A loop that exposes hydrophobic side chains beside open stretches of backbone poses a mixed chemical problem, because a partner must cover the nonpolar surface without stranding polar groups away from water. Such a site, bordered by short helices and a strand, was presented by an Immunity protein 35 domain-containing protein from Pseudomonadota. None of the nanobodies described here was made or assayed; their structures and binding effects are predictions.

Target sequence: MLTFSKARRLAETWVEVTCGKEVELIRDAAIAKPYGWVFFYQSSAHLRDPDDFSSALIGNSPFLIDRDSGEIKVFGMARDTAFYLKEFESTLPPGQIYRKPEQPIWS

Starting nanobody, numbered sequentially rather than by an antibody scheme: QLQLVESGGGLVQAGGSMRLSCAASGTISGYVVGWHRQAPGKQRELVAKIYRGGTVYDDSVKGRFTISRDNTKNTVYLQMNSLKVEDTAVYYCAALDMSKGYLNYWGQGTQVTVSS

This is the structural model for those sequences.
Amino acid sequence: MLTFSKARRLAETWVEVTCGKEVELIRDAAIAKPYGWVFFYQSSAHLRDPDDFSSALIGNSPFLIDRDSGEIKVFGMARDTAFYLKEFESTLPPGQIYRKPEQPIWS
Amino acid sequence: QLQLVESGGGLVQAGGSMRLSCAASGTISGYVVGWHRQAPGKQRELVAKIYRGGTVYDDSVKGRFTISRDNTKNTVYLQMNSLKVEDTAVYYCAALDMSKGYLNYWGQGTQVTVSS
């Protein structure tokens, strides 16, 4: 079962490989669930300058890291995050849903 | 939660014109609103985006497509002129909340088919 520290390293690596070094995780946006974490990401330029819409990524899908399997599940683009979370939860054994979430620690 | 509904798609001959609409369920002035398209077997790609008075276009549509918005109707338009068969795709409206930087909303899509 992954700790948040290990899941964070996986998420940072996935974003760098998929999107390049100019895109980073949005730390305050991460969602903790009993079964893992949902990560959001945005261009570094936009995070530094929120008024610069040219650098803002739109439509980029968040992803879940499953803490039990280590799988990275990229959500679809046609529905909101809540829909994809319900869809993912429907595949889980009950024991993975009723655990206490591990909260993100970024420091 | 902001809801987005696309309309205006359909069948058109090459060289023709079409206007897509993206109606939002609430105020869009604080959002970047953009159009993406996805052709069969391809990844979804940005076509154009608008925020307040600024616009950005993909190079493949510059001079042919115009994005605009009407804040009184909470609606964003994509005027597509000089359509090519290569423009055939499902067109999706998307919006990003600029105050959050990560809250994205998508519409269901509208099919545009350009025939020769």

In the starting model, the nanobody's CDR loops and framework surrounded target Phe53 and Ile58, with further contacts reaching target Phe40 and Met77. Each mutant was built from and compared with the reference, meaning the best design up to that point.

The first swap, K49L, replaced a CDR2 lysine that hydrogen-bonded to the backbone of target Phe53, Ser54 and Ala56 and lay against Phe53, Ser54 and Ile58. It was strongly disfavored by the calculation. No reliable binding geometry emerged, plausibly because a leucine side chain cannot donate hydrogen bonds.

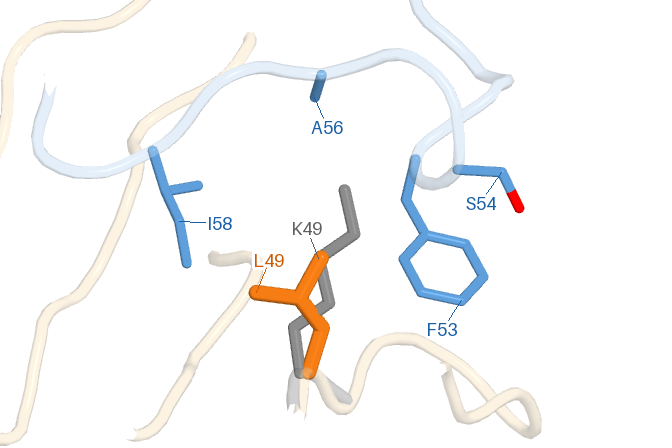
K49L laid onto the earlier design's pose, with the old side chain gray, the new one orange, and target Phe53, Ser54, Ala56 and Ile58 blue. In every panel, a dashed line is a polar contact in that particular model; the description keeps to bonds found in a majority of the models.

Y51M exchanged a CDR2 tyrosine that rested on target Phe53, and the mutant underperformed in silico. Methionine touched target Phe53 and Ser54, and some contacts appeared elsewhere, but binder Val32 and Val56 lost Phe53, as did a hydrogen bond from Lys49. The tyrosine ring may have helped organize these neighbors.

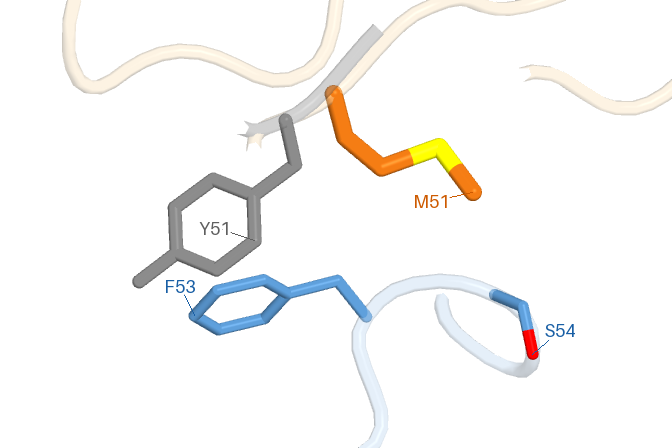
Y51M beside target Phe53 and Ser54.

K49M and L96I together altered the backbone-binding lysine and a CDR3 leucine that contacted target Ile58. The pair was predicted to be severely damaging, and the nanobody could not be placed with confidence. Loss of the lysine's amine was a likely contributor, although both swaps may have mattered.

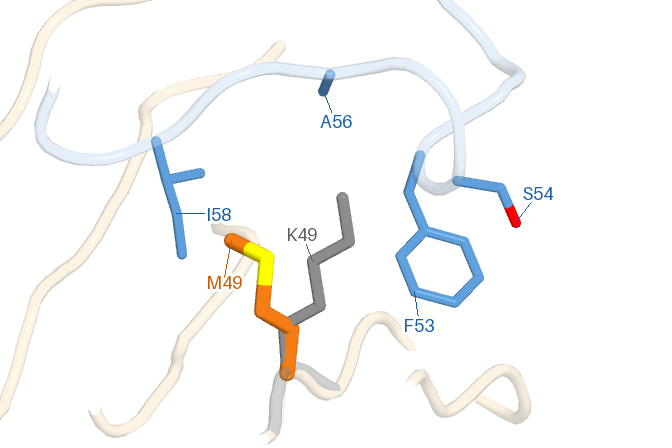
K49M laid onto the earlier design's pose, with target Phe53, Ser54, Ala56 and Ile58.

In M98R, the CDR3 methionine lying against target His46, Asp51 and Phe53 became arginine. The modelled interface deteriorated. Arginine found no lasting partner despite the nearby aspartate, and binder Val56 lost target Phe53, suggesting that this patch suited a nonpolar chain better than a charge.

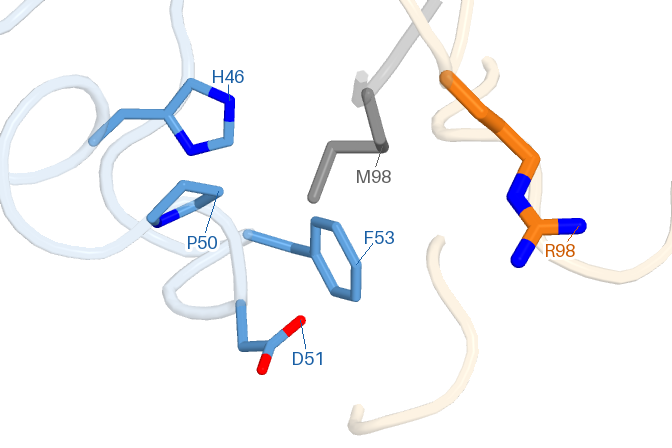
M98R among target His46, Pro50, Asp51 and Phe53.

L96I alone changed the leucine touching target Ile58 to its isomer. The calculation disfavored it and gave no dependable pose. Branching closer to the backbone may have fitted poorly, but there were no contacts to confirm this.

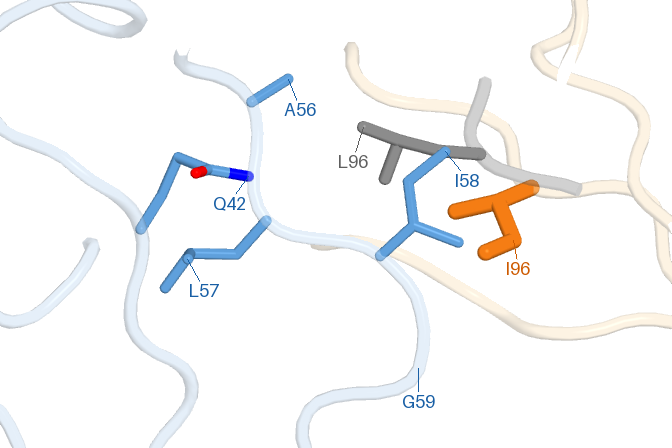
L96I near target Gln42 and Ala56 through Gly59.

G54M and A94V enlarged a CDR2 glycine that grazed target Phe53 and a CDR3 alanine with no steady contact. This mutant outperformed the starting design in silico and became the reference. Binder Met54 now met target Phe53 and Val94 met Ile58; framework Gln38 gained target Met77, while Lys49 lost some packing. Fuller burial of the two hydrophobic target residues probably helped, though neither swap could be credited separately.

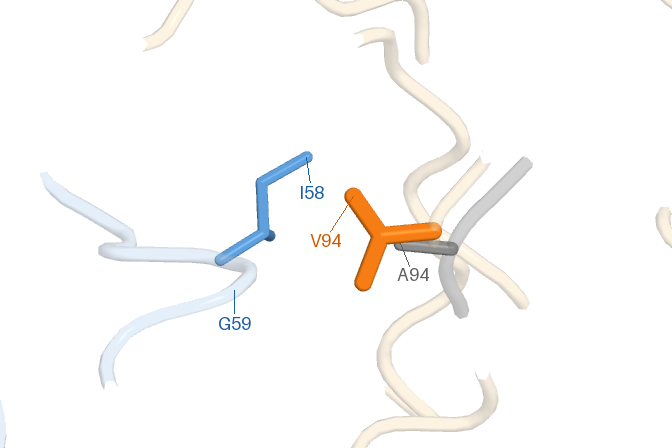
A94V beside target Ile58 and Gly59.

On this background, K49F put an aromatic ring in place of the lysine, which still bonded to the target backbone and touched Phe53. The mutant underperformed badly in silico. Its placement was uncertain, consistent with hydrophobic bulk being no substitute for hydrogen bonds.

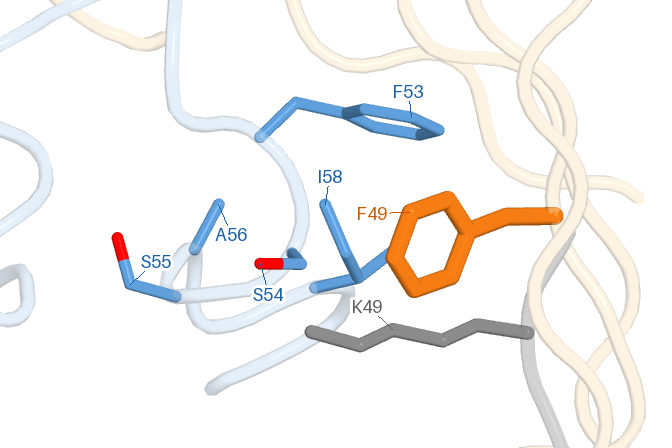
K49F with target Phe53 through Ala56 and Ile58.

K49L was then repeated, removing the same lysine contacts with Met54 and Val94 present. Again it was predicted to be highly damaging, with no trustworthy pose. The added packing apparently could not compensate for the missing amine.

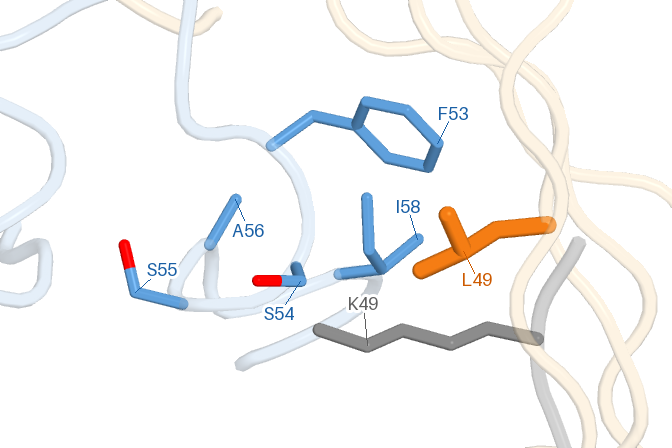
K49L near target Phe53 through Ala56 and Ile58.

V94Y and N104S changed the valine on target Ile58 and a CDR3 asparagine that hydrogen-bonded to the backbone of target Gly59. The calculation heavily disfavored the combination and left the binding mode unresolved. Tyrosine may have crowded the target loop, or serine may have fallen short of it.

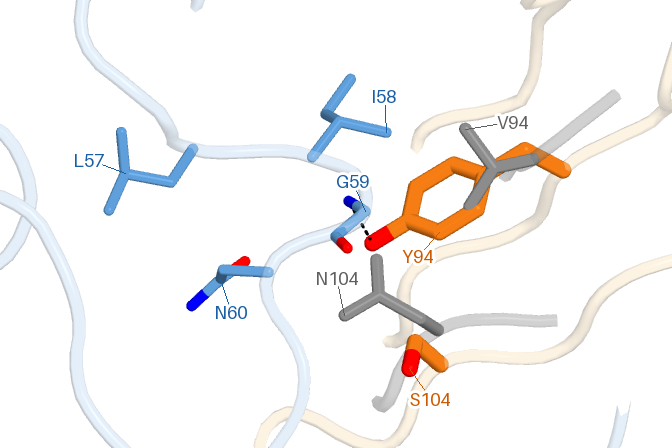
V94Y and N104S along target Leu57 through Asn60.

V94S altered the same valine, alongside G101Y at a CDR3 glycine whose backbone bonded to target Gln42. The modelled interface deteriorated. Tyr101 kept the backbone bond, but Ser94 only brushed target Ile58 and Gly59, and binder Gln38 lost target Met77. Reduced hydrophobic packing was a plausible cause, although a cost from the tyrosine could not be excluded.

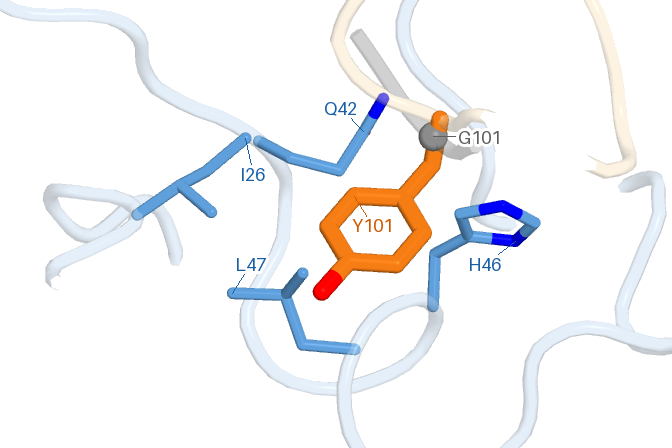
G101Y among target Ile26, Gln42, His46 and Leu47.

K49R and Y102Q replaced the backbone-binding lysine and a CDR3 tyrosine that covered target Ile26, Ala29 and Phe40. Together they were predicted to be very damaging, and no convincing complex formed in the model. Arginine retained the charge but perhaps not the fit, while glutamine gave up an aromatic surface; either could have been responsible.

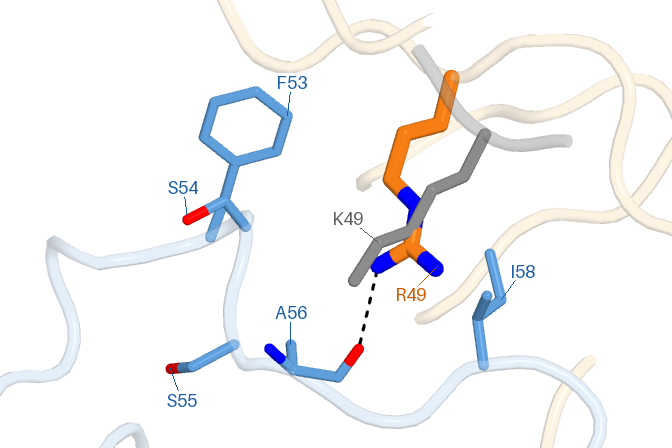
K49R beside target Phe53 through Ala56 and Ile58.

V56Y enlarged a CDR2 valine already touching target Phe53. The swap was favored by the calculation and entered the reference. Tyrosine kept that contact, and binder Lys49 regained its packing against target Ile58. A broad ring probably covered the phenylalanine better than valine had.

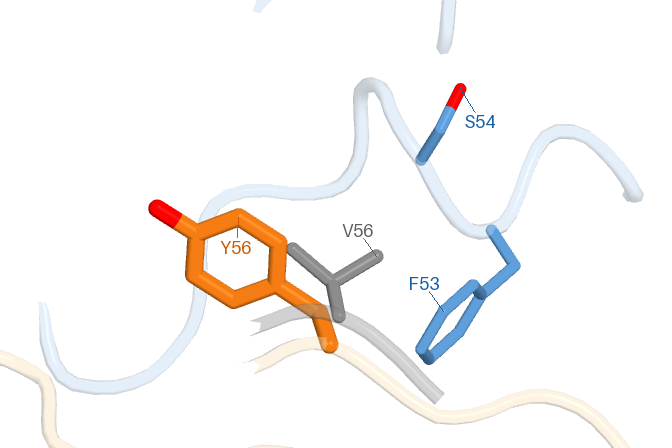
V56Y next to target Phe53 and Ser54.

G30N added a side chain at a CDR1 position with no persistent target contact. The prediction was essentially unchanged, and the reference kept glycine. Asparagine also found no partner, presumably because it lay too far from the target.

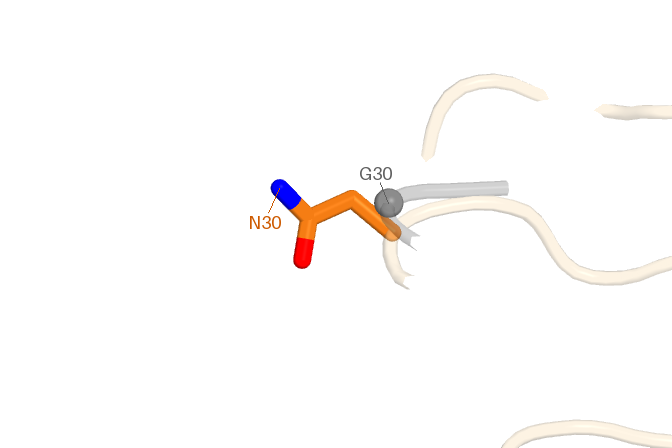
G30N, with no target residue close enough to be drawn.

L103P replaced a CDR3 leucine that likewise lacked a steady contact. The modelled interface improved, and proline was carried forward. It only skimmed target Phe40, but binder Met98 gained target Ala56, and binder Asn104 gained packing on target Gly59 and a hydrogen bond to Asn60. Framework His36 lost a bond to the backbone of target Ile58. Proline's restricted backbone may have held CDR3 in a shape that served its neighbors.

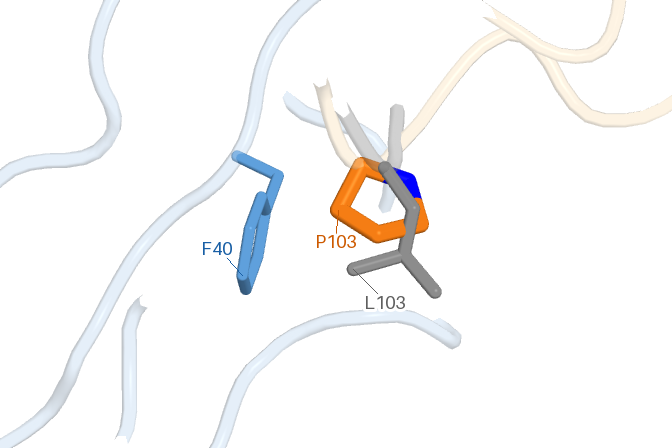
L103P near target Phe40.

M54G reverted the methionine resting on target Phe53. This was predicted to be tolerated, with no clear change, so the reference retained Met54. Glycine scarcely reached the ring, but binder Met98 picked up contact with it, perhaps compensating. Met54 thus appeared dispensable in this background.

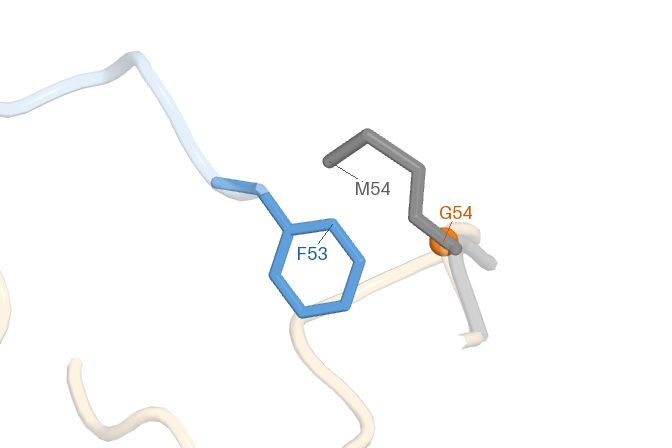
M54G beside target Phe53.

T55V removed the hydroxyl from a CDR2 threonine at the fringe of target Phe53. The mutant matched the reference in silico and was not adopted. Valine remained just as peripheral, which probably explained the indifference.

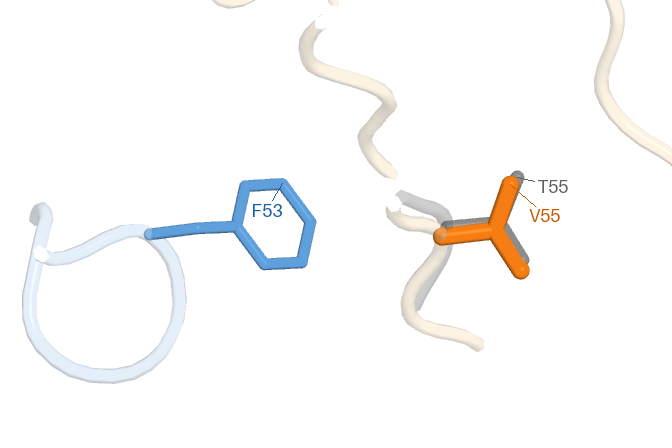
T55V near target Phe53.

S99V and N104Y changed a CDR3 serine that grazed target Pro50 and the asparagine now hydrogen-bonded to target Gly59 and Asn60. The modelled interface deteriorated sharply. Val99 stayed marginal, whereas Tyr104 spread over target Leu57 through Asn60 and bonded to the Leu57 backbone instead. The wider contact may not have repaid the loss of asparagine's hydrogen bonds, though the swaps were not separated.

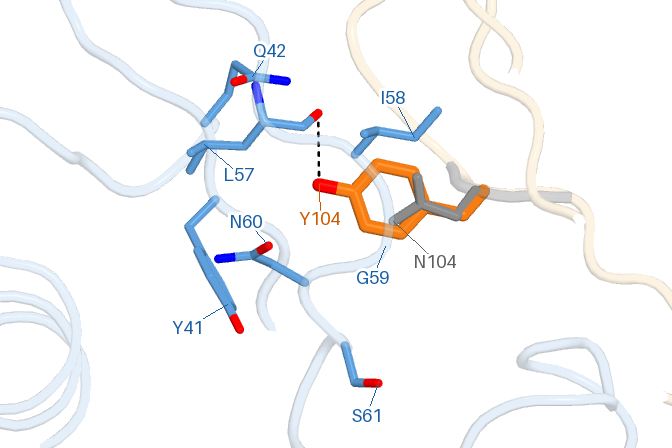
N104Y with target Tyr41, Gln42 and Leu57 through Ser61.

Y56D and G101S altered the tyrosine on target Phe53 and the glycine bonded to target Gln42. The calculation was indifferent to the pair, and the reference stood. Binder Asp56 still touched Phe53, while Ser101 kept the backbone bond, lay against Gln42 and hydrogen-bonded to target His46. A gain at one position may have offset a loss at the other.

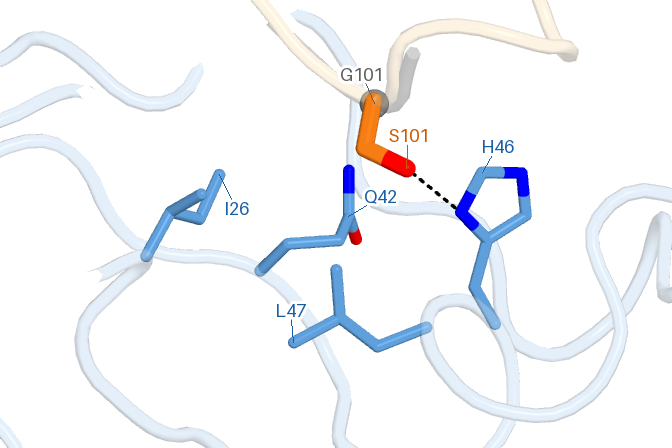
G101S among target Ile26, Gln42, His46 and Leu47.

V94A and K100G shortened the valine, by now against target Ile58 and Gly59, and a CDR3 lysine that brushed target Leu47. This mutant greatly underperformed in silico. Alanine hardly reached the loop and glycine made no steady contact; among other shifts, framework Arg44 and Tyr92 lost contacts with target Phe75 and Ala78, respectively. A gap over Ile58, a more flexible CDR3, or both could have accounted for the result.

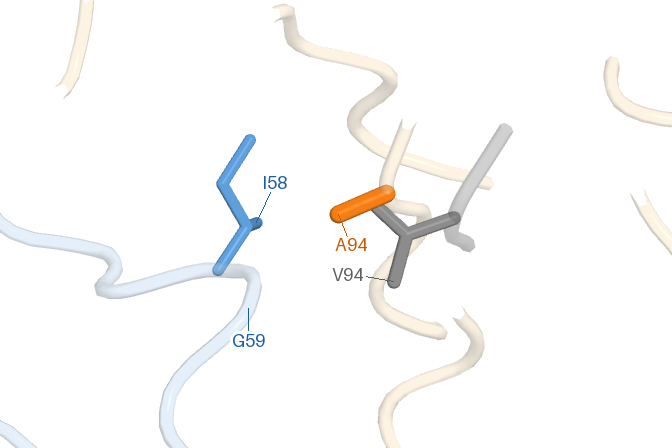
V94A beside target Ile58 and Gly59.

The best design overall was therefore the reference established by L103P, carrying G54M, V56Y, A94V and L103P. It was strongly favored by the calculation over the starting nanobody, and its interface was modelled with confidence.

Final sequence: QLQLVESGGGLVQAGGSMRLSCAASGTISGYVVGWHRQAPGKQRELVAKIYRGMTYYDDSVKGRFTISRDNTKNTVYLQMNSLKVEDTAVYYCVALDMSKGYPNYWGQGTQVTVSS

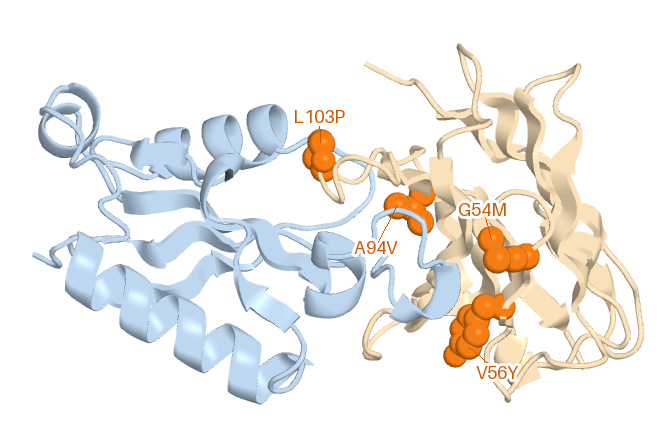
The final complex, with the target pale blue, the binder pale orange, and side chains that differ from the start as orange spheres.

Taken together, the predictions favored a binder that enclosed target Phe53 and Ile58 while satisfying the adjacent backbone. The polar work fell largely to binder Lys49, whose every tested replacement was strongly disfavored, and to Asn104 at target Gly59 and Asn60, although the latter was changed only in pairs. Around target Phe53, the preferred binder side chains were tyrosines at 51 and 56, with Met54 optional and Asp56 tolerated alongside Ser101. Over target Ile58, the models favored leucine at 96 and, on the evidence of paired swaps, a compact nonpolar valine at 94. Elsewhere in CDR3 they preferred methionine at 98 and proline at 103, while Tyr102 covered the patch around target Phe40 but was never tested alone.

The predictions argued against replacing binder Lys49, putting arginine at 98 or isoleucine at 96, and, less certainly, changing the size of the residues at 94 and 104. Added hydrophobic surface appeared advantageous in the models where it extended the cover over target Phe53 and Ile58 and left the main hydrogen-bonding side chains in place.